Scientist: The site on this antibiotic biosynthesis monooxygenase from Actinomycetes mixes acidic side chains with proline, histidine and aromatic rings. How does a binder satisfy the charges while covering the rings? We start from a 73-residue minibinder.

Target sequence: MSSIQRPVVRMWHGSVPVDQAEPFHRHLLANAIAEMRSIEGFLDATVLHRPEGDRVRITLLTTWAGSEAVRRYAGNDTDAARDYPGDDHFGLVPDPHVTHFELAYRLTEQTFPATSK

Starting binder: MTEKERRYRELKERLERLQKQDQKDWKEFMEYLAENVDDEKEVARLIKEYMKETKETQKELMEIKKELRELEQ

The predicted pose of the binder on its target:
């Protein structure tokens, strides 16, 4: 028996003051993303920055093999955002809730000829 | 005012005090690095050390936030 397996995308938002965007980015990679990489079923992460006045909105998109993988990271209340020691240093204002999506389609286009020098 | 409401207020006030002090200390540390340390590797090392030295305080902040969430349910 075969079935269509679809990954889950988890979307988190937060904001920091503009002068904390780069230090917070490094913190996010070193802590949250580093932990996620150790969890069975984690597939990828994308971090987006959007300037909004004197703050930067941070969006973290993470892709997981399925709901069980998300629960391994987030626990039973998967809609609650995780927090990490040191988040407050940066003046982080996190969204306490995250949203989840079924990944219906993704295309990643290779541009190696365009970036080879 | 109920005991639950008093506890909630006390925790909110404590969280605000700790967050303000933490953000002030961090800002002063980052300003010190910007003015006194030119080597990116040394900056990274000092930030890592700062995170280690503040770990217990950061855990307290996380515990307060957790209790506040529980009281809001």
């Amino acid at each position: 028996m075969s079935s269509i397996q679809r990954p889950v995308v988890r979307m988190w938002h937060g904001s920091v003051p503009v002068d904390q965007a780069e230090p917070f980015h490094r913190h996010l990679l070193a802590n949250a993303i580093a932990e996620m990489r150790s969890i069975e079923g984690f597939l990828d992460a994308t971090v987006l920055h959007r300037p909004e006045g004197d703050r930067v909105r941070i969006t973290l998109l993470t892709t997981w093999a399925g709901s069980e993988a998300v629960r391994r990271y987030a626990g039973n209340d998967t809609d609650a955002a995780r927090d990490y020691p040191g988040d407050d240093h940066f003046g982080l204002v996190p969204d306490p809730h995250v949203t989840h999506f079924e990944l219906a389609y993704r295309l990643t286009e290779q541009t190696f000829p365009a970036t080879s020098k | 005012m109920t005991e639950k409401e008093r506890r909630y207020r006390e925790l909110k006030e404590r969280l605000e005090r700790l967050q303000k002090q933490d953000q002030k200390d961090w800002k002063e540390f980052m300003e010190y690095l910007a003015e006194n340390v030119d080597d990116e590797k040394e900056v990274a090392r000092l930030i890592k050390e700062y995170m280690k030295e503040t770990k217990e305080t950061q855990k307290e902040l996380m515990e307060i936030k957790k209790e506040l969430r529980e009281l809001e349910q």

Colleague: Its first helix meets the target's Gln20, Asp88, His89 and Phe90, and its second runs along the target from Asp83 to Phe90. All structures and binding outcomes here are computed, not measured. Each mutant is made from the best design so far, the reference.

Scientist: Does phenylalanine in place of the binder's Met62 compromise binding?

Colleague: Yes, predicted binding suffers. Met62, on the second helix, rests against the target's Asp83, Tyr84 and Pro85. The mutant has no reliable pose, perhaps because the rigid ring is too bulky there.

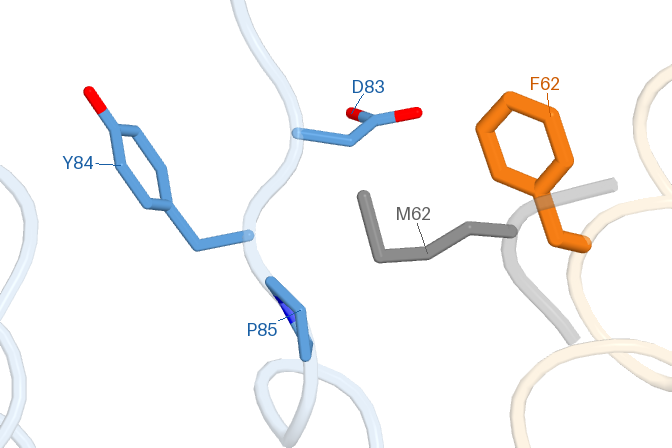
Phenylalanine (orange) in place of Met62 (gray), with target Asp83, Tyr84 and Pro85 (blue). The close-ups each come from a single predicted structure, whose polar contacts are dashed; only those that persist from model to model count as bonds in the text.

Scientist: Does leucine in place of Gln58 gain or lose affinity?

Colleague: It loses predicted affinity. Both side chains reach from the second helix to the target's Pro85, Gly86 and His89, but only glutamine hydrogen-bonds to the Gly86 backbone. Losing that bond is the likely cost.

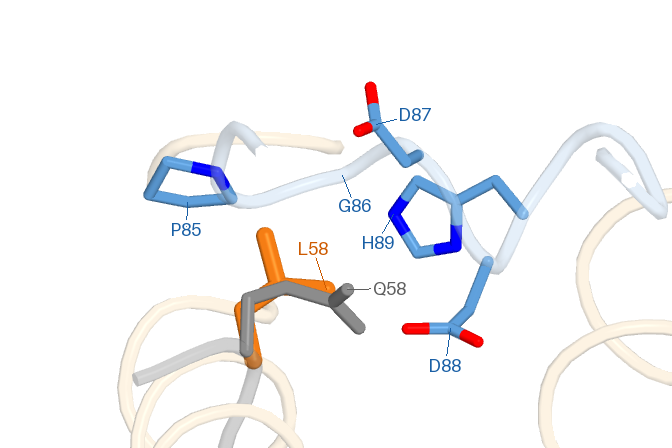
Leucine in place of Gln58, with target Pro85 through His89.

Scientist: Does isoleucine in place of Leu61 weaken or strengthen the association?

Colleague: It weakens the modelled association. Leu61, on the second helix, lies against the target's Asp88, which isoleucine only grazes, and binder Tyr50 loses contact with target His89. Branching nearer the backbone may fit less well.

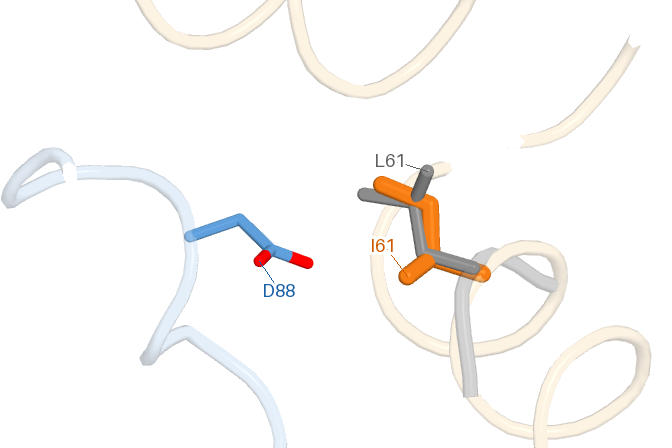
Isoleucine in place of Leu61, with target Asp88.

Scientist: Is binding compromised by glutamine in place of Lys27?

Colleague: Yes, according to the prediction. Lys27, on the first helix, has no stable target contact, and glutamine merely brushes the target's Gln20. These contacts don't explain the loss.

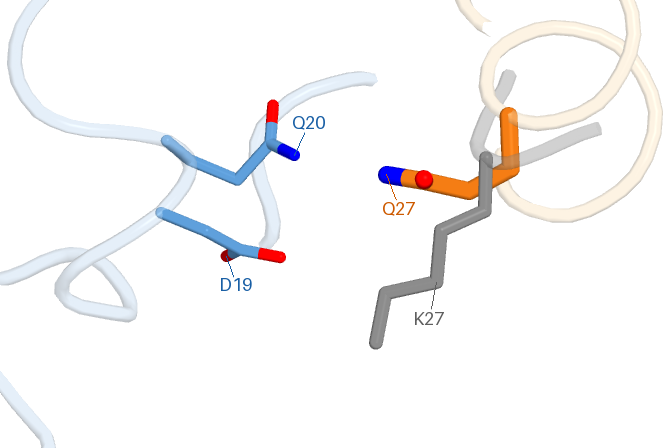
Glutamine in place of Lys27, with target Asp19 and Gln20.

Scientist: Is affinity gained or lost with tyrosine in place of Gln23?

Colleague: Predicted affinity rises, and this mutant becomes the reference. Gln23, on the first helix, only skims the target's Asp88, His89 and Gly91. Tyrosine settles against the target's Pro17, Gln20, Phe90 and Gly91, and binder Lys27 gains a salt bridge to target Asp19. The broad ring probably covers surface that glutamine leaves open.

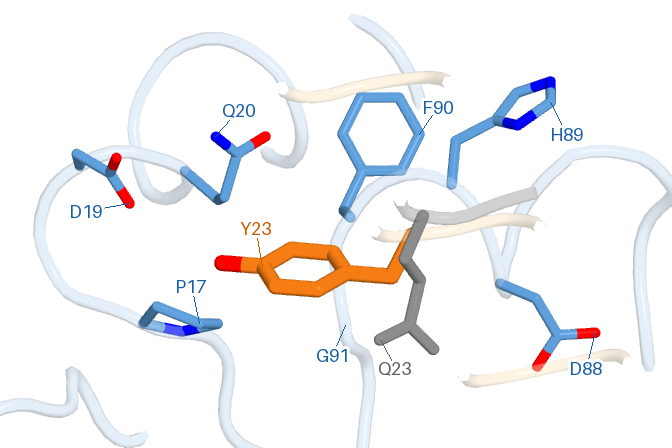
Tyrosine in place of Gln23, with target Pro17, Asp19, Gln20 and Asp88 through Gly91.

Scientist: Is the association weaker or stronger with serine in place of Asp22?

Colleague: Stronger in the model, so serine is carried forward. Asp22, on the first helix, touches the target's His89 and hydrogen-bonds to its side chain and backbone. Serine gives up the backbone bond, keeps the other and fits against target Asp88. Removing a negative charge beside that carboxylate plausibly relieves repulsion.

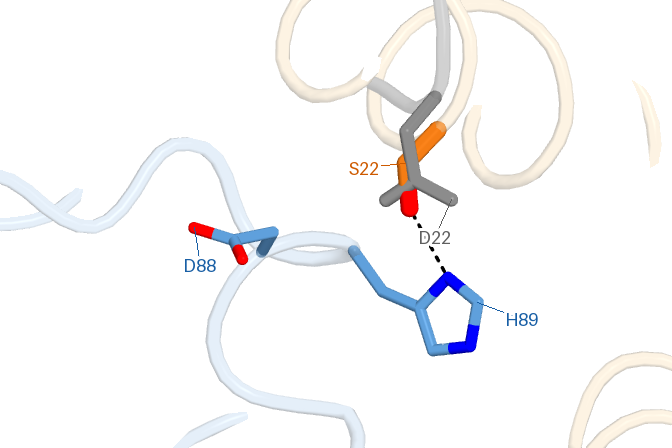
Serine in place of Asp22, with target Asp88 and His89.

Scientist: Does glutamate in place of Met30 compromise binding?

Colleague: Yes, predicted binding falls sharply. Met30, on the first helix, makes no lasting target contact. The mutant adopts a different pose, with glutamate just reaching the target's Ala30. The contacts don't reveal why it moves.

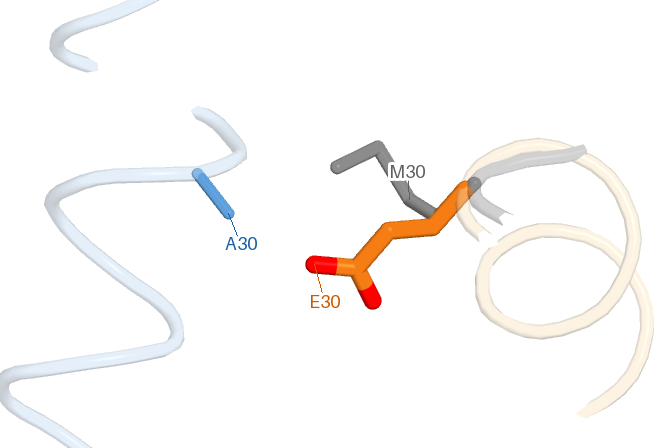
Glutamate in place of Met30, with target Ala30 and the old binder laid onto the new pose.

Scientist: Does arginine in place of Tyr23 gain or lose affinity?

Colleague: It loses computed affinity. Of tyrosine's target partners, arginine keeps only Gly91. Binder Ser22 also loses its contact with target Asp88, and binder Lys27 its salt bridge to target Asp19. A flexible, charged chain seems a poor substitute for the ring.

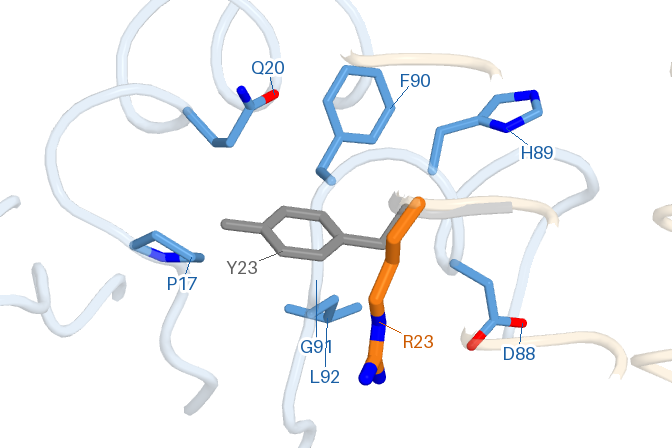
Arginine in place of Tyr23, with target Pro17, Gln20 and Asp88 through Leu92.

Scientist: Does arginine in place of Tyr50 weaken or strengthen the association?

Colleague: It greatly weakens the predicted association. Tyr50, on the second helix, leans on the target's His89, whereas arginine finds no steady partner. Binder Ser22 loses its bond to His89, and binder Trp26 lets go of target Gln20 and Phe90. A new hydrogen bond from binder Gln58 to His89 and a contact from binder Lys65 to target Asp83 apparently cannot compensate. Tyrosine may help seat the histidine between the helices.

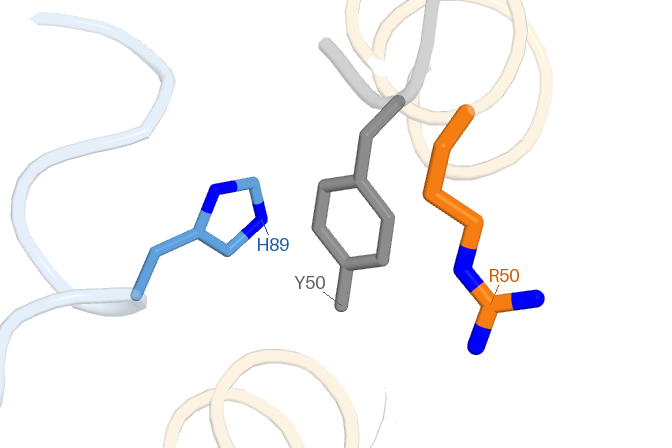
Arginine in place of Tyr50, with target His89.

Scientist: Does valine in place of Met62 compromise binding?

Colleague: No, it's a predicted improvement, and valine joins the reference. It keeps methionine's contacts with the target's Asp83, Tyr84 and Pro85, while binder Lys59 now reaches Pro85 and binder Lys65 reaches Asp83. Taken with the phenylalanine result, this suggests that a compact side chain lets the helix sit closer to the target loop.

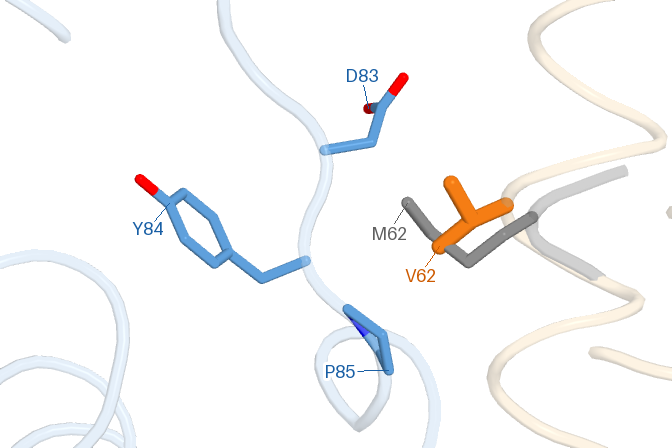
Valine in place of Met62, with target Asp83, Tyr84 and Pro85.

Scientist: Is affinity gained or lost with alanine in place of Lys65?

Colleague: The model predicts a large loss. Lys65, on the second helix, lies against the target's Asp83 and forms a salt bridge with its Asp88. Alanine has neither the reach nor the charge, which may be why no dependable pose emerges.

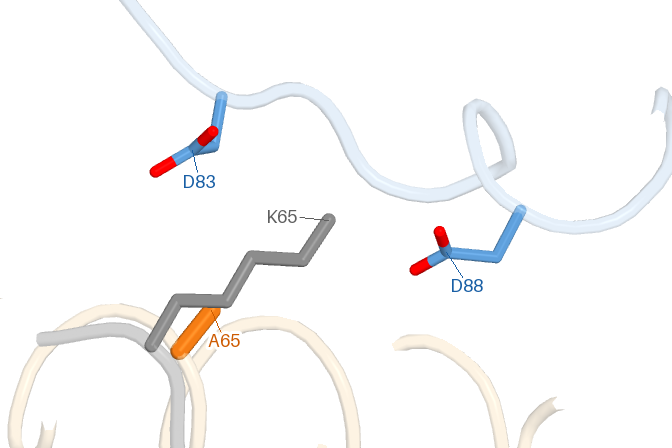
Alanine in place of Lys65, laid onto the reference pose, with target Asp83 and Asp88.

Scientist: Does tyrosine in place of Lys65 weaken or strengthen the association?

Colleague: It severely weakens the modelled association, leaving the binder's placement uncertain. Tyrosine offers bulk and a hydroxyl, but these apparently cannot replace a positive charge beside the target's Asp83 and Asp88.

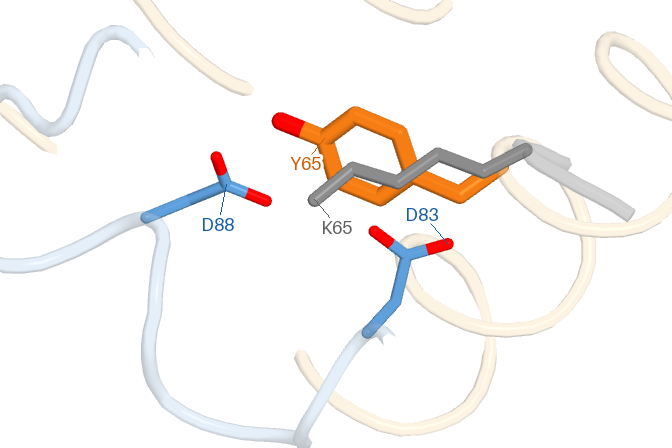
Tyrosine in place of Lys65, laid onto the reference pose, with target Asp83 and Asp88.

Scientist: Is binding compromised by isoleucine in place of Trp26?

Colleague: Yes, predicted binding is far worse. Trp26, on the first helix, covers the target's His89 and Phe90 and hydrogen-bonds to its Gln20. The mutant has no trustworthy pose. Isoleucine lacks both the flat ring system and the hydrogen-bond donor, and either could matter.

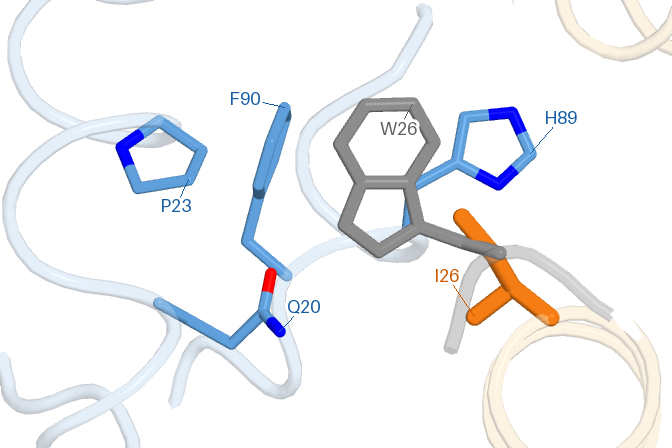
Isoleucine in place of Trp26, with target Gln20, Pro23, His89 and Phe90.

Scientist: Does histidine in place of Met51 gain or lose affinity?

Colleague: It is expected to lose affinity. Met51, on the second helix, presses against the target's His89, which the new histidine hardly reaches. Binder Ser22 gains a hydrogen bond to the backbone of target Asp88, but methionine's pliable, nonpolar contact seems to be worth more.

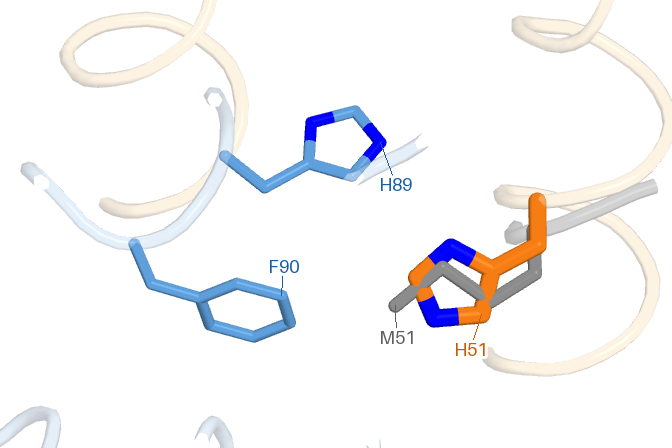
Histidine in place of Met51, with target His89 and Phe90.

Scientist: Is the association weaker or stronger with asparagine in place of Lys65?

Colleague: Far weaker in the prediction, with no reliable pose. Asparagine is polar but short and neutral, so it cannot reproduce the salt bridge to target Asp88. Like alanine and tyrosine, it points to a need for a long, positive side chain.

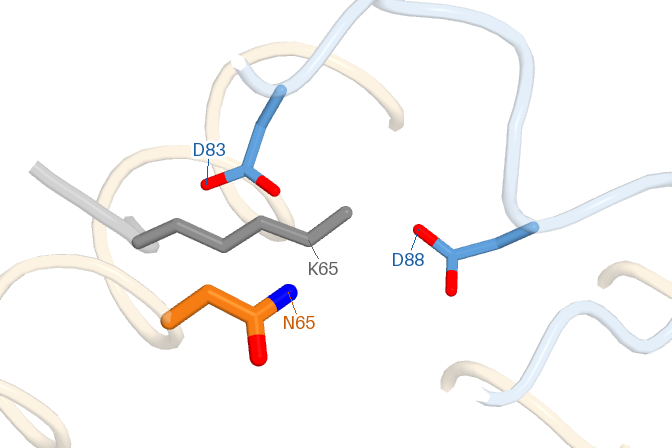
Asparagine in place of Lys65, with target Asp83 and Asp88.

Scientist: Does arginine in place of Gln58 compromise binding?

Colleague: Yes, computed binding drops steeply. Glutamine fits against the target's Pro85, Gly86 and His89 and bonds to the Gly86 backbone, while the mutant cannot be placed with confidence. Arginine can donate hydrogen bonds, unlike leucine, but may be too long for this space.

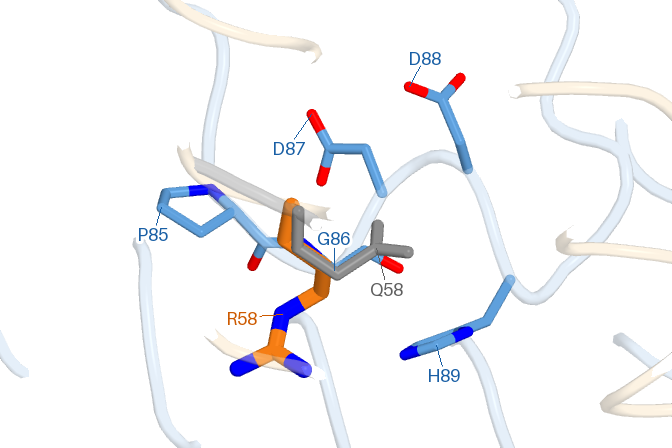
Arginine in place of Gln58, laid onto the reference pose, with target Pro85 through His89.

Scientist: Which design is best overall?

Colleague: The one with serine in place of Asp22, tyrosine in place of Gln23 and valine in place of Met62. Its predicted binding is far better than the starting design's, and its interface is confidently modelled.

Final binder: MTEKERRYRELKERLERLQKQSYKDWKEFMEYLAENVDDEKEVARLIKEYMKETKETQKELVEIKKELRELEQ

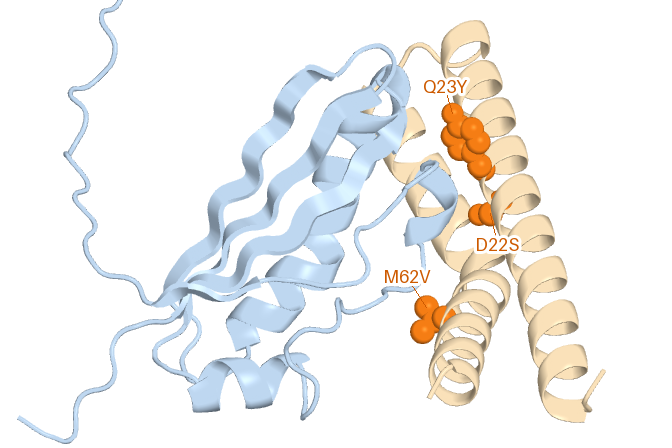
The final complex, with the target pale blue, the binder pale orange and the mutated side chains as orange spheres.

Scientist: What does this target want from a binder?

Colleague: On the binder's first helix, the predictions favor aromatic rings at 23 and 26, around target Gln20 and Phe90, and a small, neutral hydrogen-bonding residue at 22. On the second, they favor Tyr50 and Met51 against target His89, Gln58 for the backbone of target Gly86, Leu61 against target Asp88, a compact nonpolar residue at 62, and lysine at 65 for the acidic pair.

Binder Gln19, Thr54 and Arg69 add polar contacts with target Asp88, His89 and Asp83, respectively, though no mutant tests them. The predictions also favor keeping Lys27, which pairs with target Asp19, and Met30, despite its lack of steady contact. They argue against an acid at 22, a bulky ring at 62, a neutral residue at 65, and arginine at 23, 50 or 58, acidic though the site is.